# Reading the interface between a minibinder and a putative transposase

The target was a putative transposase from Halorhodospira, possibly a single domain of it.

Target sequence: MTGIVSRSRQEGRQEGRQEGRQEGRLESEAKMLARMLERRFGPVNNQQLERIRSADEQTLWAWSDRVFQADSADEVLDSQS

Starting binder sequence: KLKELLEAILNLLEVLFEHVKQNPLPGHALDSILSIAFRALEIVKEASDASNGDDDEEENKKIKKEIKKLVKEIKEYIEKAKKKR

Predicted starting complex, target first:
Amino acid sequence: MTGIVSRSRQEGRQEGRQEGRQEGRLESEAKMLARMLERRFGPVNNQQLERIRSADEQTLWAWSDRVFQADSADEVLDSQS
Amino acid sequence: KLKELLEAILNLLEVLFEHVKQNPLPGHALDSILSIAFRALEIVKEASDASNGDDDEEENKKIKKEIKKLVKEIKEYIEKAKKKR
Repeated sequence: MTGIVSRSRQEGRQEGRQEGRQEGRLESEAKMLARMLERRFGPVNNQQLERIRSADEQTLWAWSDRVFQADSADEVLDSQS
Repeated sequence: KLKELLEAILNLLEVLFEHVKQNPLPGHALDSILSIAFRALEIVKEASDASNGDDDEEENKKIKKEIKKLVKEIKEYIEKAKKKR
């Protein structure tokens, strides 16, 4: 129970201790990819967000590399191998 | 067109830099971001060679210079961030 106490009010500005939920690497990488897609191709739809959020780390970095050359968000997410 | 690709690359690098500045990231994520930034430079070079790079050469040169500057800033920021560890 203690771990869900709302201590975020003061730590919202500086968090990185044991409860720092700035995220594990997957969530951070997923957010980065989503921002890259939004910046280049516009808003990402819910189906695309779900794919990004469920992908493993290797896939997320592969997709991130593709954003630079793709013509659409679907083209980026199309290759999962 | 080369110019559109260069602008897209510049915009994506800005997203990467903002992400690194706003999020405390572990060393391997910082390394991945830096690798992506250097891959962007490779893409710029390859696209320049493939396109005969002669349309709006002055504009393309400016954008390439901005891309190189931003990659350098990202590299320096990441190196500084890793020293704090």

The site was a helical surface where target Met32, Met36, Trp61 and Phe68 lay among polar residues, including Arg35, Arg39, Arg40, Asp65 and Gln69. The 85-residue binder faced it with helices 1 and 2. All structures and binding changes here were computed, not measured.

Substitutions always refer to the binder. Each variant was compared with the parent sequence, the best design up to that point.

## 1. p.Ile9Leu and p.Val15Ala

In helix 1, binder Ile9 rested on target Phe68, and binder Val15 on target Arg35, Met36 and Arg39. The prediction was that these substitutions weakened binding. No reliable pose emerged; reshaping one hydrophobic side chain and shortening another may have loosened the fit.

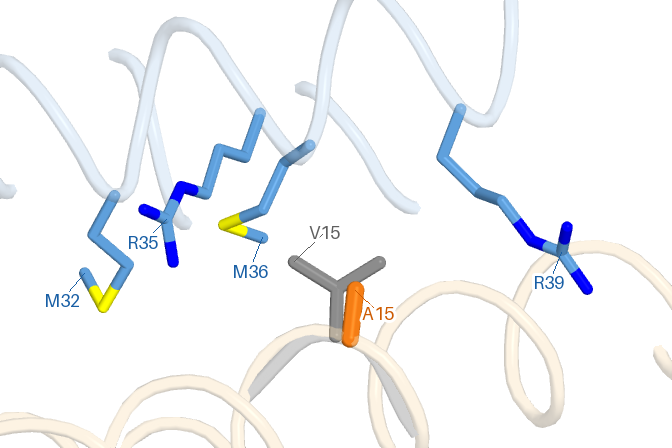
The p.Val15Ala substitution on the parent's pose, with the old side chain gray, the new one orange, and target Met32, Arg35, Met36 and Arg39 blue. These views use one predicted model apiece and draw its polar contacts as dashes; the description keeps to bonds found in a majority of the models.

## 2. p.Asn11Leu, p.Leu16Glu and p.His28Arg

Binder Asn11 and His28 hydrogen-bonded to target Arg39 and Glu57, respectively, while binder Leu16 touched target Met32 and Met36. Carrying these substitutions, the binder formed a weaker predicted interaction than the parent sequence. Its placement was uncertain, though burying a charge against methionines was one plausible cost.

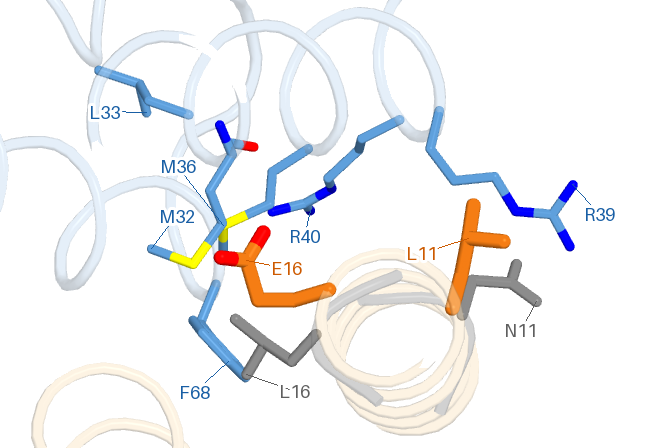
The p.Leu16Glu and p.Asn11Leu substitutions on the parent's pose, near target Met32, Met36 and Arg39.

## 3. p.Leu13Glu, p.Ser32Ile and p.Arg39Asn

Binder Leu13, Ser32 and Arg39 met target Phe68, Trp61 and Asp65, respectively. With these substitutions, the target was expected to be held more weakly. No convincing arrangement was found. Possibly glutamate suited the aromatic ring poorly, or asparagine lacked the reach and charge to engage the aspartate.

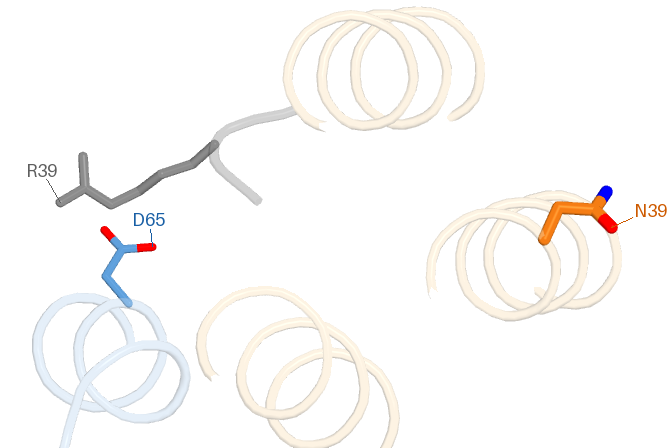
The p.Arg39Asn substitution on the parent's pose, near target Asp65.

## 4. p.Leu13Gln and p.Val15Thr

Binder Leu13 leaned on target Phe68, and binder Val15 on target Met36 and its neighboring arginines. For this pair, predicted binding got worse. The pose was unresolved, but both substitutions put polar groups where hydrocarbon had been, which probably made burial less favorable.

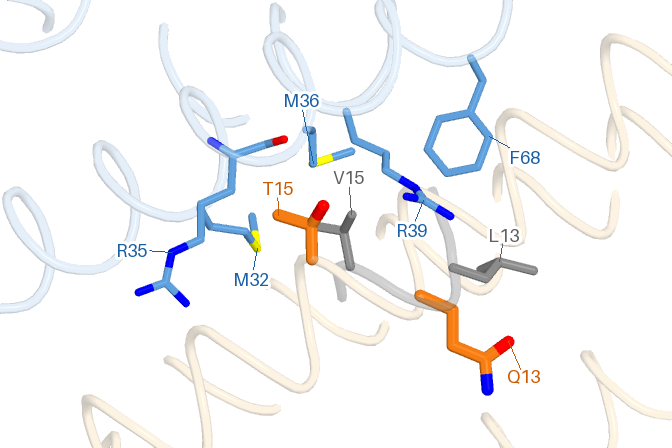
The p.Val15Thr and p.Leu13Gln substitutions on the parent's pose, near target Met36, Arg39 and Phe68.

## 5. p.Leu13Ile, p.Leu16Met and p.Arg39Phe

Binder Leu13 and Leu16 covered target Phe68, Met32 and Met36, while binder Arg39 lay against target Asp65. By the model's reckoning, this variant was a weaker binder than the parent sequence, and it lacked a dependable pose. Both leucine replacements stayed hydrophobic, so shape may have mattered, or else the loss of arginine's charge did.

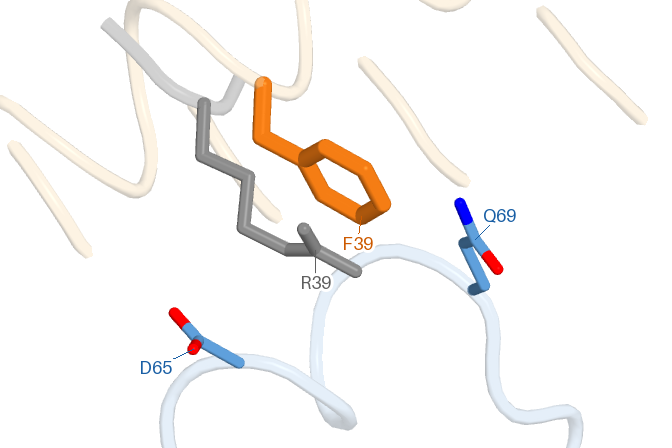
The p.Arg39Phe substitution on the parent's pose, near target Asp65 and Gln69.

## 6. p.Asn11His and p.Leu12Phe

Binder Asn11 hydrogen-bonded to target Arg39, and binder Leu12 nestled among target Met36, Arg40, Val67 and Phe68. These substitutions were predicted to weaken binding. The new contacts could not be trusted, but a rigid ring may have crowded the enclosed position 12.

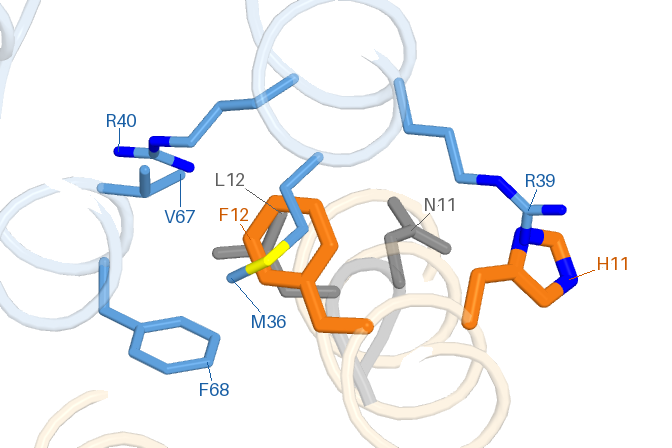
The p.Leu12Phe and p.Asn11His substitutions, near target Met36, Arg39, Arg40 and Phe68.

## 7. p.Ile33Leu and p.Ile43Met

In helix 2, binder Ile33 touched target Met32 and Trp61, and binder Ile43 touched target Phe68 and Gln69. With both replaced, the modelled interaction roughly matched that of the parent sequence. Each position kept only its aromatic partner, while binder Leu25 gained contact with target Trp61, perhaps offsetting the losses. The parent sequence was still the starting design.

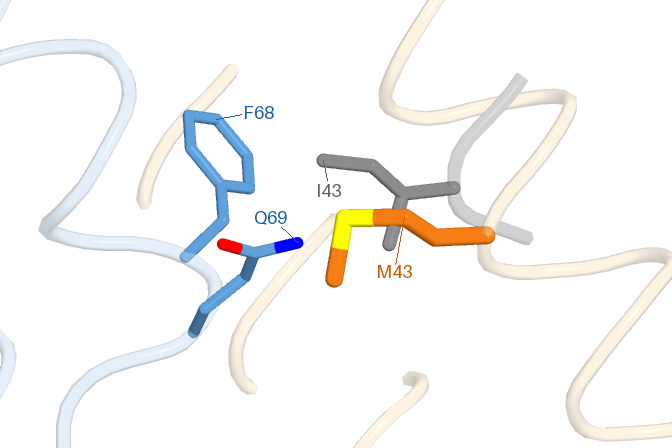
The p.Ile43Met substitution, near target Phe68 and Gln69.

## 8. p.Leu5Tyr and p.Ile43Thr

Binder Leu5, in helix 1, only grazed target Phe68, whereas binder Ile43 sat against target Phe68 and Gln69. With these substitutions, the target was expected to be held more tightly, and both were carried forward.

Binder Tyr5 reached target Arg40 and hydrogen-bonded to the backbone of target Phe68. Binder Thr43 kept isoleucine's contacts and hydrogen-bonded to target Gln69, as did binder Glu46. Hydroxyl groups seemed to suit this partly polar edge, although neither substitution was tested alone.

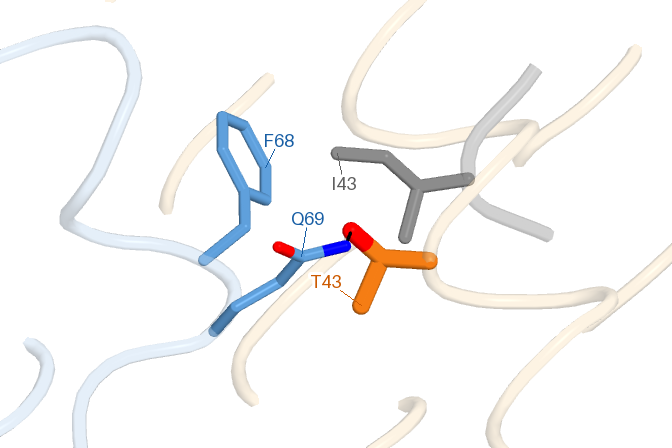
The p.Ile43Thr substitution, near target Phe68 and Gln69.

## 9. p.Ile9Gln, p.Pro24Leu and p.Glu46Arg

Binder Ile9 touched target Phe68, the binder's loop residue Pro24 had no lasting contact, and binder Glu46 hydrogen-bonded to target Gln69. Here, predicted binding got much worse, leaving no credible pose. As in variant 1, losing isoleucine may have spoiled the fit against the ring, though a looser loop or the charge reversal could also have contributed.

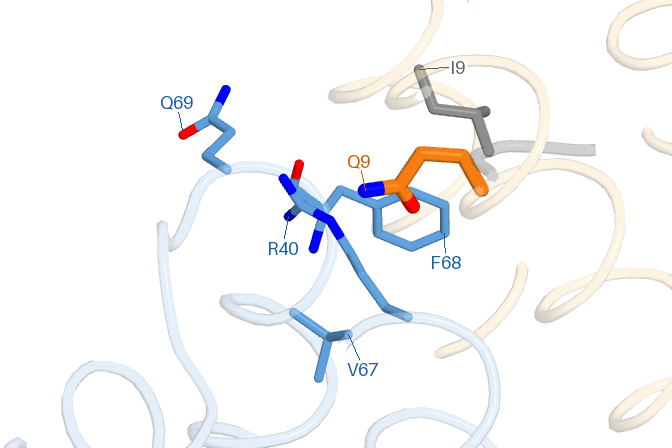
The p.Ile9Gln substitution on the parent's pose, near target Arg40, Val67 and Phe68.

## 10. p.Ala8Ser, p.Leu12Ala and p.Ser35Lys

Binder Ala8 made no consistent contact, binder Leu12 lay among target Met36, Arg40, Val67 and Phe68, and binder Ser35 brushed target Asp65. The model rated this variant a far stronger binder, and it became the parent sequence.

Binder Ser8 hydrogen-bonded to target Arg40, Ala12 kept leucine's partners except target Val67, and Lys35 still only skimmed target Asp65. Binder Thr43 took over from Tyr5 in bonding to the backbone of target Phe68, and binder Glu46 lost its bond to target Gln69. A smaller residue 12 may have let the helix settle closer, consistent with variant 6, but the three substitutions shared the credit.

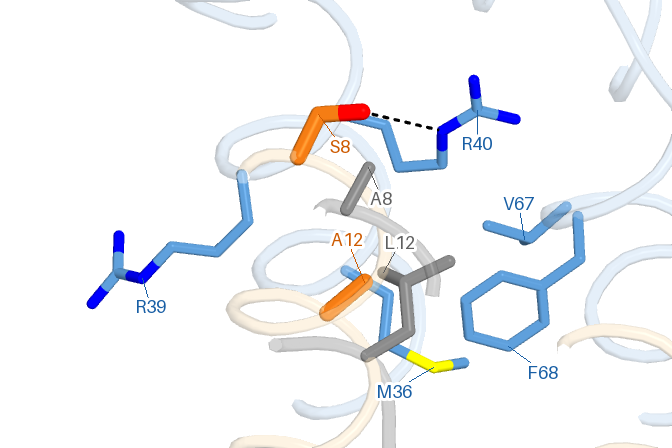
The p.Leu12Ala and p.Ala8Ser substitutions, near target Met36, Arg40 and Phe68.

## 11. p.Lys1Ser and p.Lys84Asn

Binder Lys1, at the N-terminus, and Lys84, in helix 3, had no persistent target contacts. Replacing them was predicted to strengthen binding, and both substitutions were kept. Neither new residue engaged the target, yet binder Arg39 gained hydrogen bonds to target Gln69 and the backbone of target Asp65. The contacts did not explain how such distant changes did this.

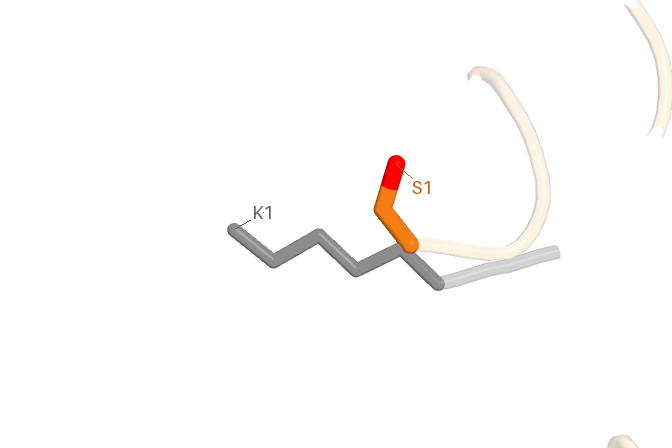
The p.Lys1Ser substitution, with no target residue close enough to draw.

## 12. p.Ser8Thr and p.Ala29Pro

Binder Ser8 hydrogen-bonded to target Arg40, and binder Ala29, in helix 2, touched target Trp61. Carrying these substitutions, the binder formed a much weaker predicted interaction than the parent sequence.

Binder Thr8 touched target Arg39 and Arg40 without that hydrogen bond, and binder Pro29 met target Glu57 and Trp61. Binder Leu16 lost target Met36, and binder Arg39 lost its bond to target Gln69. Threonine's extra methyl or proline's rigid backbone may have shifted the helices.

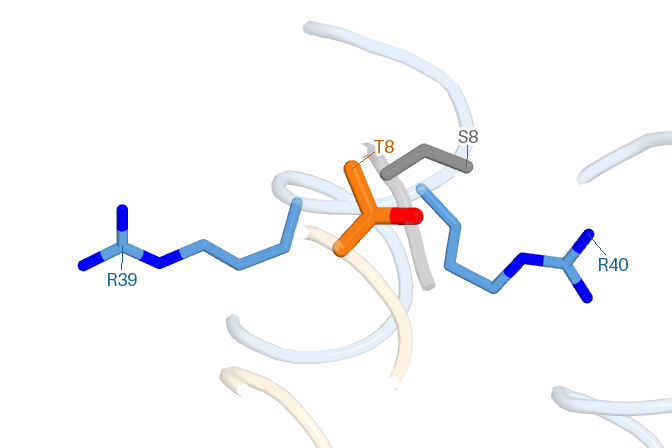
The p.Ser8Thr substitution, near target Arg39 and Arg40.

## 13. p.Ser8Leu and p.Lys35Glu

Binder Ser8 bonded to target Arg40, and binder Lys35 by now formed a salt bridge with target Asp65. With these substitutions, the target was expected to be held more weakly.

Binder Leu8 touched the arginine but had no hydroxyl to offer, while binder Glu35 put a negative charge beside the aspartate. Binder Arg39 again lost its bond to target Gln69. These costs apparently outweighed a new salt bridge between binder Glu18 and target Arg35.

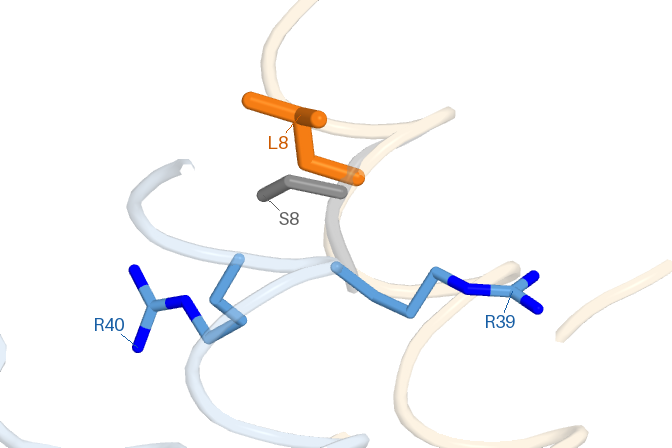
The p.Ser8Leu substitution, near target Arg39 and Arg40.

## 14. p.Ser8Asp and p.Lys35Trp

The same binder residues, Ser8 and Lys35, paired with target Arg40 and Asp65. This time, predicted binding got much worse, and no clear pose formed. Aspartate might seem a natural partner for arginine, but it may have fitted poorly, or bulky, uncharged tryptophan may have cancelled any benefit.

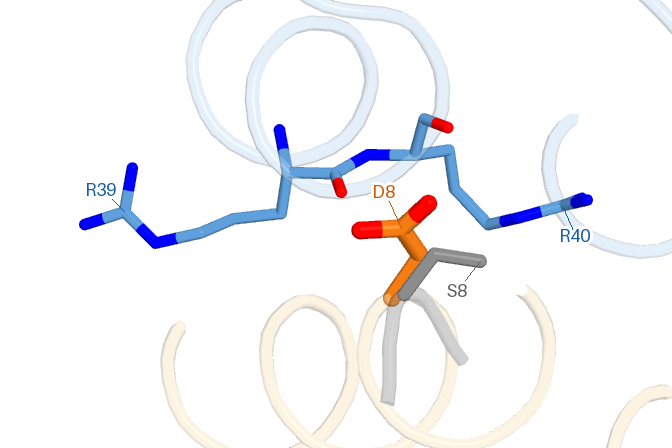
The p.Ser8Asp substitution on the parent's pose, near target Arg39 and Arg40.

## 15. p.Arg39Tyr and p.Ala40Glu

Binder Arg39 formed a salt bridge with target Asp65 and hydrogen bonds to its backbone and to target Gln69. Binder Ala40 faced target Phe68. By the model's reckoning, this variant was a far weaker binder than the parent sequence.

The binder adopted a different pose, with Tyr39 against target Arg39 and Glu40 forming salt bridges with target Arg35 and Arg39. These apparently could not replace the original polar network and aromatic contact.

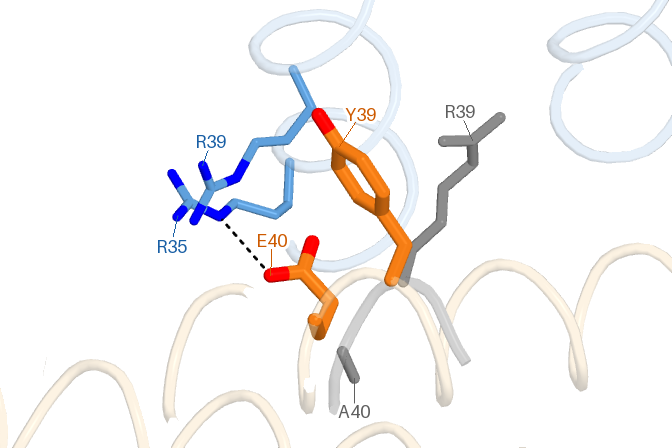
The p.Arg39Tyr and p.Ala40Glu substitutions, with the old binder laid onto the new pose, near target Arg35 and Arg39.

## 16. p.Ile36Leu and p.Ala40Met

Binder Ile36 spanned target Trp61, Ser64, Asp65 and Phe68, with binder Ala40 also against Phe68. These substitutions were predicted to weaken binding greatly.

Binder Leu36 kept only target Trp61 and Ser64, while binder Met40 still touched target Phe68. Binder Tyr5 regained its backbone hydrogen bond, but binder Ala12, Leu13 and Ala29 lost target Arg40, Phe68 and Trp61, respectively. The longer methionine or differently branched leucine may have pried the surfaces apart.

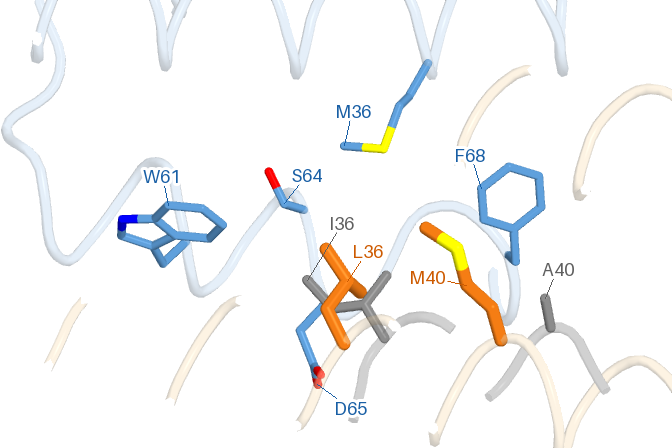
The p.Ile36Leu and p.Ala40Met substitutions, near target Trp61, Ser64, Asp65 and Phe68.

## What the predictions favored

Variant 11 was the best overall, with a confidently modelled interface and far stronger predicted binding than the start. It carried p.Lys1Ser, p.Leu5Tyr, p.Ala8Ser, p.Leu12Ala, p.Ser35Lys, p.Ile43Thr and p.Lys84Asn.

Final binder sequence: SLKEYLESILNALEVLFEHVKQNPLPGHALDSILKIAFRALETVKEASDASNGDDDEEENKKIKKEIKKLVKEIKEYIEKAKKNR

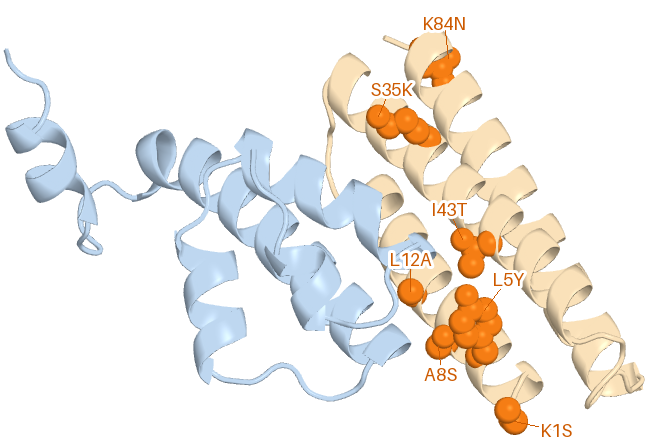
The whole final complex, with the target pale blue, the binder pale orange, and side chains that differ from the start as orange spheres.

Because substitutions came in groups, preferences at single positions remained inferences. The predictions favored a close-fitting hydrophobic center: binder Ile9, Leu13 and Ile36 around target Phe68, binder Val15 and Leu16 over target Met32 and Met36, and binder Ile33 and Ile36 against target Trp61. Small alanines suited binder positions 12 and 40.

At the rim, they favored binder Ser8 beside target Arg40, positive Lys35 and Arg39 facing target Asp65, and Thr43 bonding to the backbone of target Phe68. They argued against polar groups in the hydrophobic center, bulk at binder positions 8, 12 and 40, negative charge beside target Asp65, and assuming that similar hydrophobic side chains are interchangeable.